# Nanobody design against a Sphaerotilaceae peroxiredoxin

Target, a peroxiredoxin from Sphaerotilaceae: MKTGPRISLGRRRAAAWTCALPWVLGVRRVQAAPTVIGQSVPWPTIRLLDGRTVVAEQLRGRALVVTFFATDCGYCQRHNQRLDRLARTSGALPLTVLGAALDRDVVPVEAYLARQGYTFPVTMDAAPLRAVLTARRSYPLTCVIDRQGVLREVIPGEMAEDDVMGLAKWATT

Starting binder, a 115-residue nanobody (VHH): QVQLVESGGGLVQAGGSLRLSCAASGFDLGFQDVYWYRQAPGKEREWVAAIFSLGGLTEYADSVKGRFTISRDNAKNTVYLQMNSLKPEDTAVYYCYVRDAKSYWGQGTQVTVSA

In silico complex, binder last:
């Protein structure tokens, strides 16, 4: 009766060592998969251009409308004007409009925002936000997170005014 | 009082490496988005790299991607720019920048890359 472990394997370990380079990957960061519609968003800590920091607990019970935009995008400018109107008219509702600038250079964004006068807060943390919210790279892009922190909509393209103003429904659901 | 101070610049041959530092006083860089810019003589200031407060995510200008690495050491309240495989085109004054209700620029550190 043979009972000892058959894996006495200096030669096989040596062969495995010789062949045990299954891949040599260049070290690359693997981005996390974005949130699926209907799932809770793992909200990142983000920094606003006005100096405030937003953490997940501050967003509890509020609907979030996130607009991804670039400063050289005319469609984004029209879309954000409508979102600014939503923000101005929904101040009593538990709804927050948040702008996420896709521009990598912050200095021209600051000048652009001074010209536009949007009342909603803006962050340069668009890349971290996009990593958790969507695989889409187009802009303008609108993401809606409900009051329970669940991703409900990912809307590419410029939205018509009635559709933008209708986003207020998420403050009451 | 907020202050940013760059250091680590110098003269280096093409293909060489330098590490720049941006040390802060008056606020905690661990909660800031920190940017590196550079300006070559006669050129406009250009964005080079950013490190975001969230999880240390980073972005790079296409001209430096793969050669430069931005990083943060919160214990020293300092952000670094590791510059490898330097080219003469990288010659510039390098600045760090933070937006925290106001705009804060460092005074800059010169990097000169000889052929």
């Amino acid at each position: 009766m043979k009972t000892g472990p058959r894996i006495s394997l200096g030669r096989r370990r040596a062969a495995a060592w010789t062949c045990a380079l299954p891949w040599v990957l260049g070290v690359r960061r693997v981005q996390a998969a974005p949130t699926v519609i209907g799932q809770s968003v793992p909200w990142p800590t983000i920094r606003l251009l006005d100096g405030r920091t937003v953490v997940a607990e501050q967003l509890r019970g509020r609907a979030l409308v996130v607009t991804f935009f670039a400063t050289d995008c005319g469609y984004c400018q029209r879309h954000n004007q409508r979102l600014d109107r939503l923000a101005r008219t929904s101040g009593a509702l538990p709804l927050t409009v948040l702008g996420a600038a896709l521009d990598r250079d912050v200095v021209p964004v600051e000048a652009y925002l001074a010209r536009q006068g949007y009342t909603f807060p803006v962050t340069m943390d668009a890349a971290p936000l996009r990593a958790v919210l969507t695989a889409r790279r187009s802009y303008p892009l609108t993401c809606v997170i409900d009051r329970q922190g669940v991703l409900r909509e990912v809307i590419p393209g410029e939205m018509a005014e009635d559709d933008v103003m209708g986003l207020a429904k998420w403050a009451t659901t | 009082q907020v202050q940013l101070v760059e250091s680590g610049g110098g003269l280096v041959q093409a293909g060489g490496s330098l590490r720049l530092s941006c040390a802060a006083s008056g606020f905690d860089l661990g909660f800031q988005d920190v940017y590196w810019y550079r300006q070559a003589p006669g050129k406009e200031r250009e964005w080079v790299a950013a490190i975001f407060s969230l999880g240390g995510l980073t972005e790079y200008a296409d001209s430096v991607k793969g050669r430069f690495t931005i990083s943060r050491d919160n214990a020293k309240n300092t952000v670094y720019l590791q510059m490898n495989s330097l080219k003469p085109e990288d010659t510039a004054v390098y600045y760090c920048y933070v937006r925290d209700a106001k705009s804060y620029w460092g005074q800059g550190t010169q990097v000169t890359v000889s052929a």

The site on the target combines hydrophobic residues (P44, L49, V106, V107, P128) with charged ones (R47, R104, D105, E110, D125). The nanobody meets it with all three CDR loops and part of its framework. Numbering is sequential along each chain and follows no antibody scheme.

All structures and outcomes here are computed, not measured. Each candidate adds mutations to the parent, the best design so far, and is compared with it.

## 1. Q32W+D33Y

The predicted interface for Q32W+D33Y is far worse than the parent's. In the parent's CDR1, Q32 hydrogen-bonds to target R47, and D33 sits near the like-charged target D125. With two large aromatics there, no reliable pose emerges. Crowding or loss of the R47 bond could be responsible, and neither mutation can be blamed separately. Both are dropped.

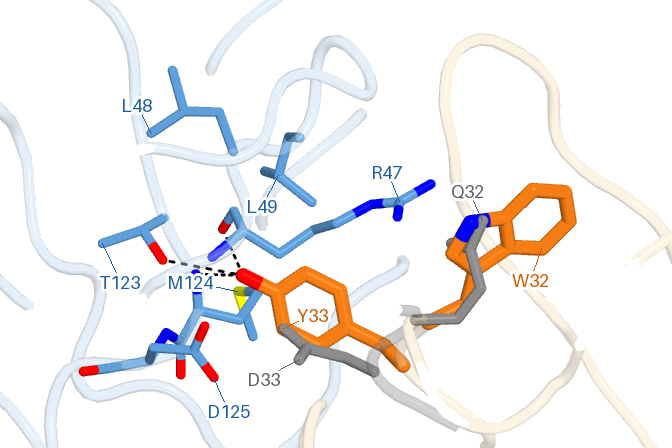
Q32W+D33Y near target R47, L49, M124 and D125, with old side chains gray, new ones orange and target residues blue. Each close-up shows one of several predicted models, with close polar atoms joined by dashes; the text follows the consensus of the predictions, so the two can differ.

## 2. D33N

With D33N in place, the binder is predicted to outperform the parent. Asparagine keeps the size of aspartate but is neutral and can donate a hydrogen bond, which it now does to target D125. Turning a likely repulsion into an attraction probably explains the gain. This candidate becomes the parent.

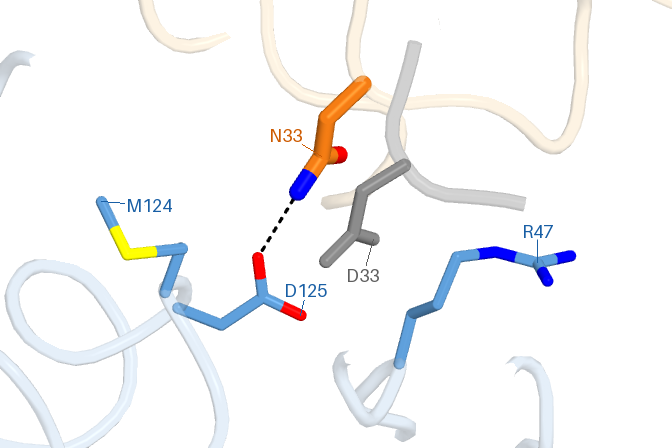
D33N with target R47, M124 and D125.

## 3. Y35R

The predicted affinity of the Y35R variant comes out far behind the parent's. Y35, in CDR1, rests against target V106, whereas the arginine variant finds no dependable placement. A flexible, charged side chain is probably a poor partner for valine. Y35 stays.

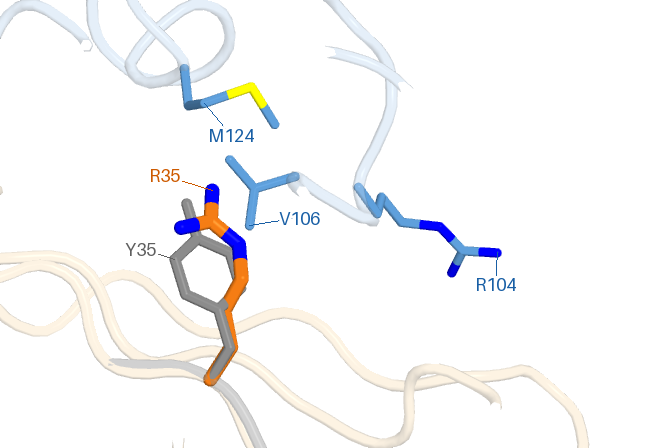
Y35R overlaid on the parent's pose, with target R104, V106 and M124.

## 4. S103N

The binder with S103N is predicted to be a much weaker hit than the parent. S103, in CDR3, only grazes target E110, yet asparagine leaves the pose uncertain. So slight a contact does not explain the loss, and S103 is kept.

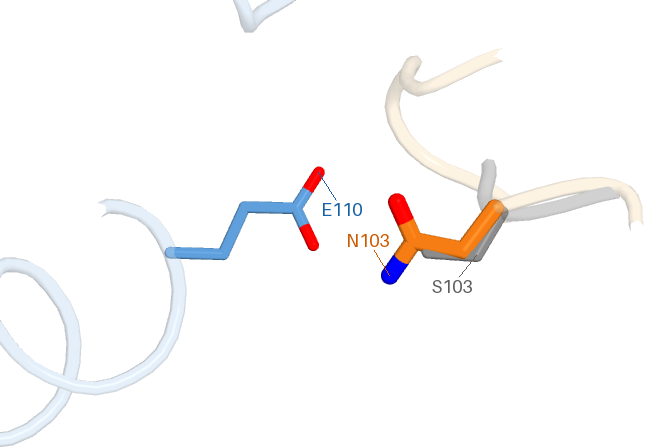
S103N overlaid on the parent's pose, with target E110.

## 5. Y97H

The modelled interface for Y97H is far worse than the parent's. Y97, in CDR3, lies against target V106 and V107 and hydrogen-bonds to target E110. The histidine variant has no convincing pose, perhaps because its shorter, more polar side chain cannot serve both roles. Y97 stays.

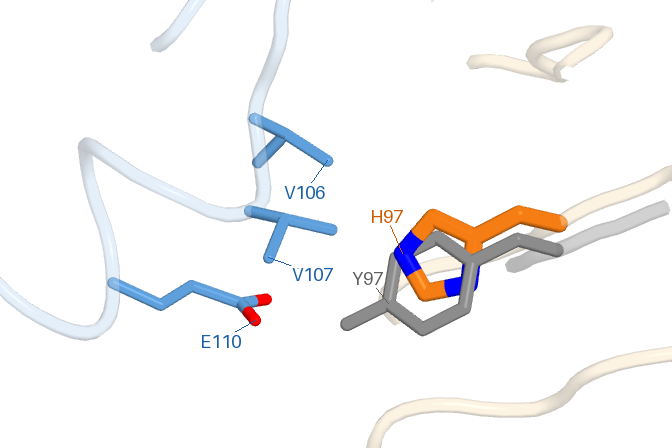
Y97H with target V106, V107 and E110.

## 6. A101V

With A101V in place, the binder is predicted to underperform the parent. A101, in CDR3, brushes target L49, D50 and G51, while valine keeps only a faint contact with G51. The branched side chain may fit less well against this turn of the target. It is not carried forward.

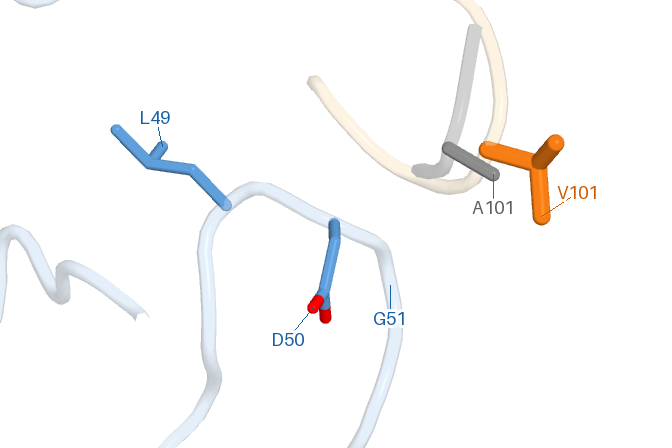
A101V with target L49, D50 and G51.

## 7. F31Y+R99E

The predicted affinity of the F31Y+R99E variant falls far behind the parent's, with no reliable pose. The backbone of F31, in CDR1, hydrogen-bonds to target R47. R99, in CDR3, bonds to the backbone of target L49 and forms a salt bridge with target E110. Glutamate would put a like charge beside E110, making R99E the likelier cause, although neither mutation is tested alone. Both are discarded.

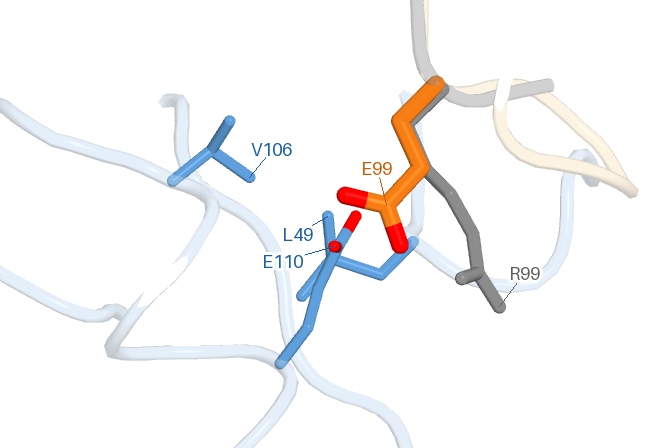
R99E overlaid on the parent's pose, with target L49, V106 and E110.

## 8. F31L

The binder with F31L is predicted to be a stronger hit than the parent. The hydrogen bond to target R47 survives because it comes from the backbone, and binder R99 gains packing against target L49. The smaller side chain may let the loops settle better, but any such effect is indirect. F31L joins the parent.

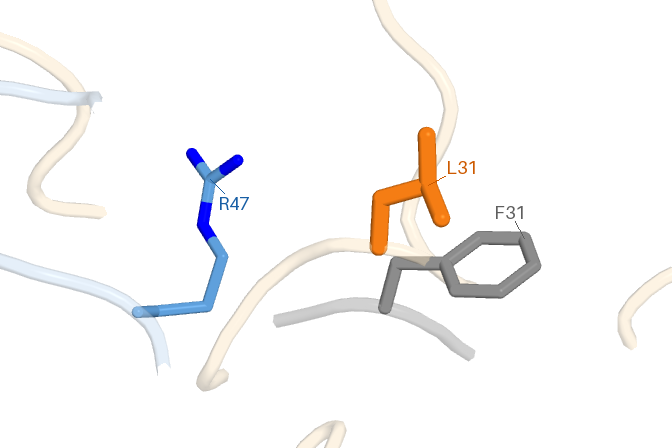
F31L with target R47.

## 9. A101L

The predicted interface for A101L is far worse than the parent's. Alanine's light contacts with target L49, D50 and G51 give way to an uncertain pose. Leucine is larger than valine and fares worse, which suggests little spare room here. A101 remains.

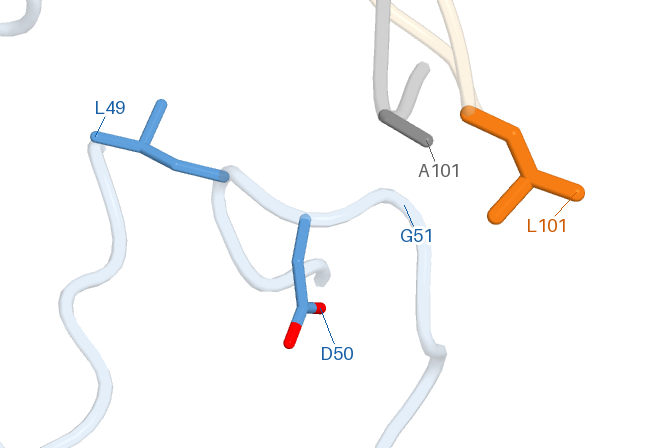
A101L with target L49, D50 and G51.

## 10. L54E

With L54E in place, the binder is predicted to do worse than the parent. Like leucine, glutamate at this CDR2 position lies against target P44 and P128, and binder L57 picks up target A127. No contact is lost, so the cost may come from setting a charge against two nonpolar prolines. The parent is unchanged.

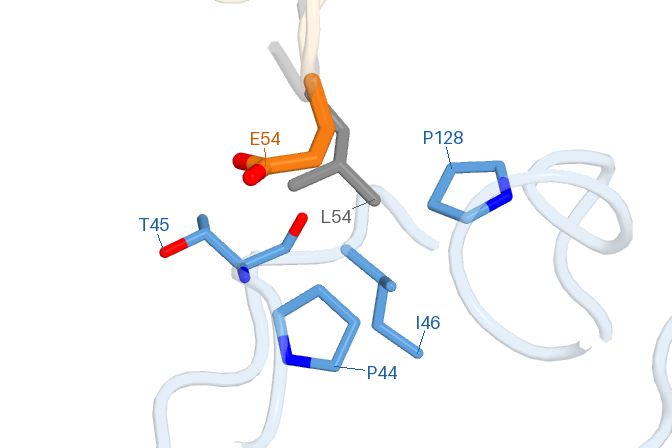
L54E with target P44, T45, I46 and P128.

## 11. L54E+L57Y

The predicted affinity of the L54E+L57Y variant comes out ahead of the parent's. E54 keeps target P44 and P128 and adds T45. Also in CDR2, Y57 covers target A127 and P128, where the parent's leucine reaches only P128.

Since L54E alone loses ground, L57Y makes the difference, plausibly by laying a broad ring on this helix. L57Y is not tested alone, so whether E54 helps beside it is unknown. Both mutations are carried forward.

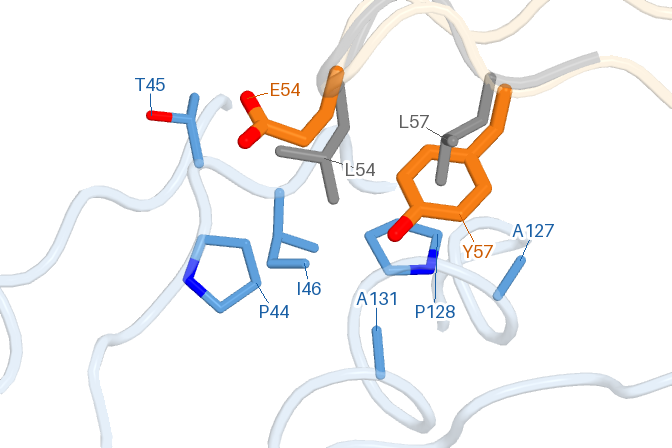
L54E+L57Y with target P44, T45, A127, P128 and A131.

## 12. F52L

The binder with F52L is a stronger predicted hit than the parent. In the parent's CDR2, F52 presses against target M124 and D125, whereas leucine contacts P128 instead. A smaller aliphatic side chain may fit better beside the proline, which E54 and Y57 also touch. This candidate becomes the parent.

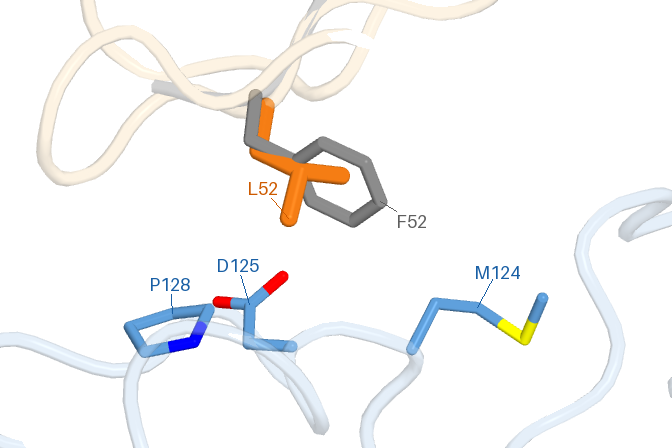
F52L with target M124, D125 and P128.

## 13. Y35F

The modelled interface for Y35F is far worse than the parent's. Phenylalanine keeps the ring that meets target V106 and lacks only the hydroxyl, yet no trustworthy pose results. Together with Y35R, this suggests a need for tyrosine itself, though the contacts do not reveal what the hydroxyl does. Y35 stays.

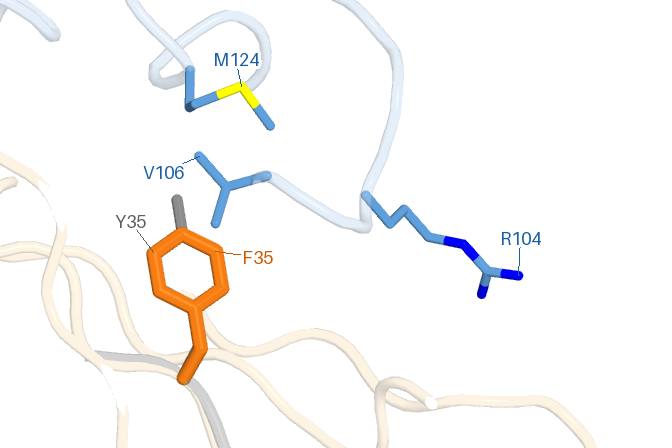
Y35F overlaid on the parent's pose, with target R104, V106 and M124.

## 14. Y97L

With Y97L in place, the binder is predicted to underperform the parent by a wide margin. Leucine only skims target V106 and V107 and cannot hydrogen-bond to E110. The pose shifts, binder Y37 loses its bond to the target V107 backbone, and binder R99 loses both its bond and its packing with target L49. Y97 appears to hold its neighbours in position, and it is kept.

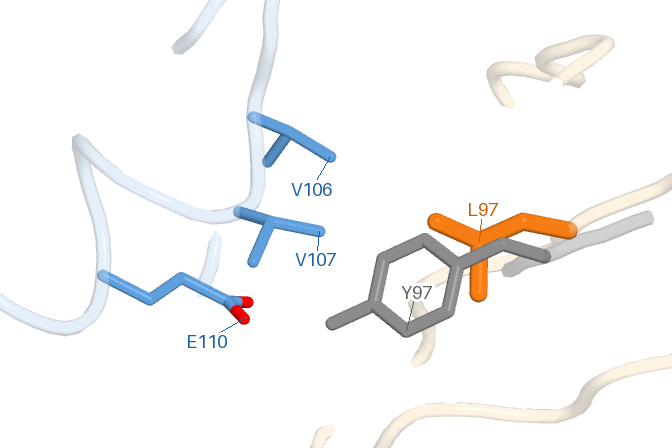
Y97L with target V106, V107 and E110.

## 15. G55K

The predicted affinity of the G55K variant comes out far behind the parent's. G55, in CDR2, lightly touches target R29, while lysine makes no stable contact. Three packing contacts also disappear: binder L52 with target P128, Y57 with A127, and R99 with L49. The loop may need glycine's backbone freedom, or lysine may be repelled by R29. G55 remains.

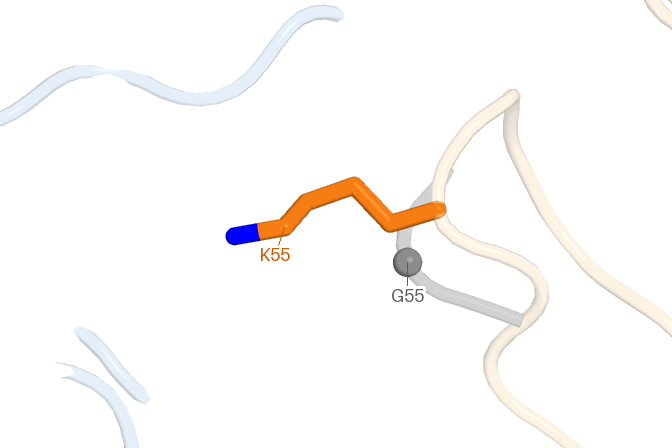
G55K, with no target residue close enough to be drawn.

## 16. Y97H

The binder with Y97H, now made on the updated parent, is again a much weaker predicted hit. Tyrosine's contacts with target V106, V107 and E110 give way to an unresolved pose. The intervening CDR1 and CDR2 mutations apparently do not compensate, and Y97 stays.

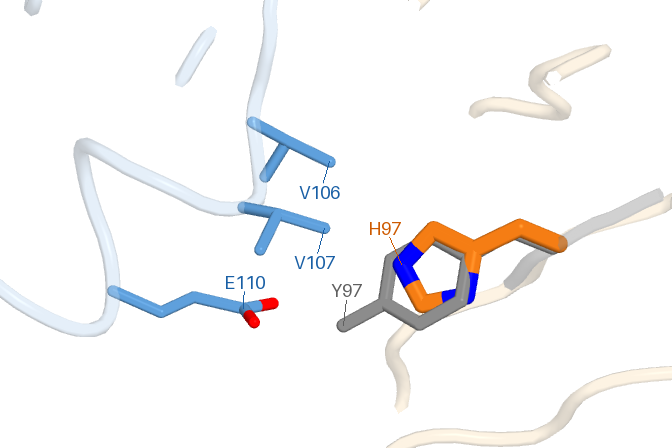
Y97H overlaid on the parent's pose, with target V106, V107 and E110.

## Final design

The best design is candidate 12, which carries F31L+D33N+F52L+L54E+L57Y. It is predicted to bind far better than the starting nanobody, and its interface is modelled with confidence.

Final sequence: QVQLVESGGGLVQAGGSLRLSCAASGFDLGLQNVYWYRQAPGKEREWVAAILSEGGYTEYADSVKGRFTISRDNAKNTVYLQMNSLKPEDTAVYYCYVRDAKSYWGQGTQVTVSA

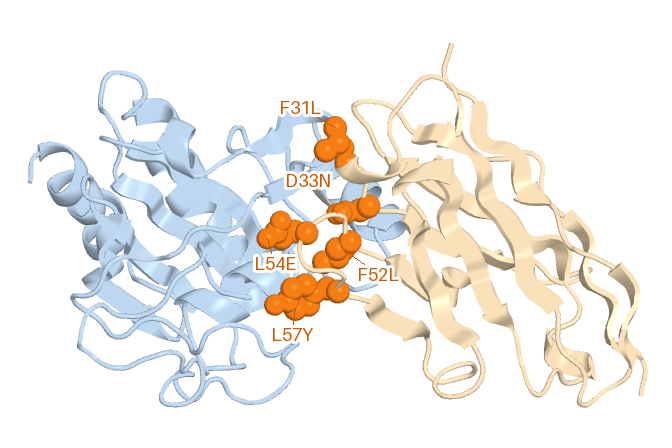
The final complex, with the target pale blue, the binder pale orange and side chains that differ from the start as orange spheres.

## What the target wants from a binder

Around target V106, V107 and E110, the predictions favor tyrosine at binder positions 35 and 97, where every replacement tried is costly. Binder R99 supplies a positive charge for E110 and also holds target L49. The framework completes this patch through untested contacts: Y37, W47 and W105 cover the target's R104–V107 stretch, and D62 pairs with R104.

Near target R47 and D125, the models favor a small, neutral hydrogen-bond donor at binder position 33 and leucine over phenylalanine at 31. Binder Q32 and D100 provide polar partners for R47. Around target P128, they favor leucine at binder position 52 and tyrosine at 57, with glutamate at 54 supported only alongside Y57.

The predictions argue against an acid facing D125, paired aromatics at binder positions 32 and 33, and probably a charge reversal at 99. They also favor keeping G55, A101 and S103 small: these binder residues make little contact, yet each enlargement tried lowers predicted binding.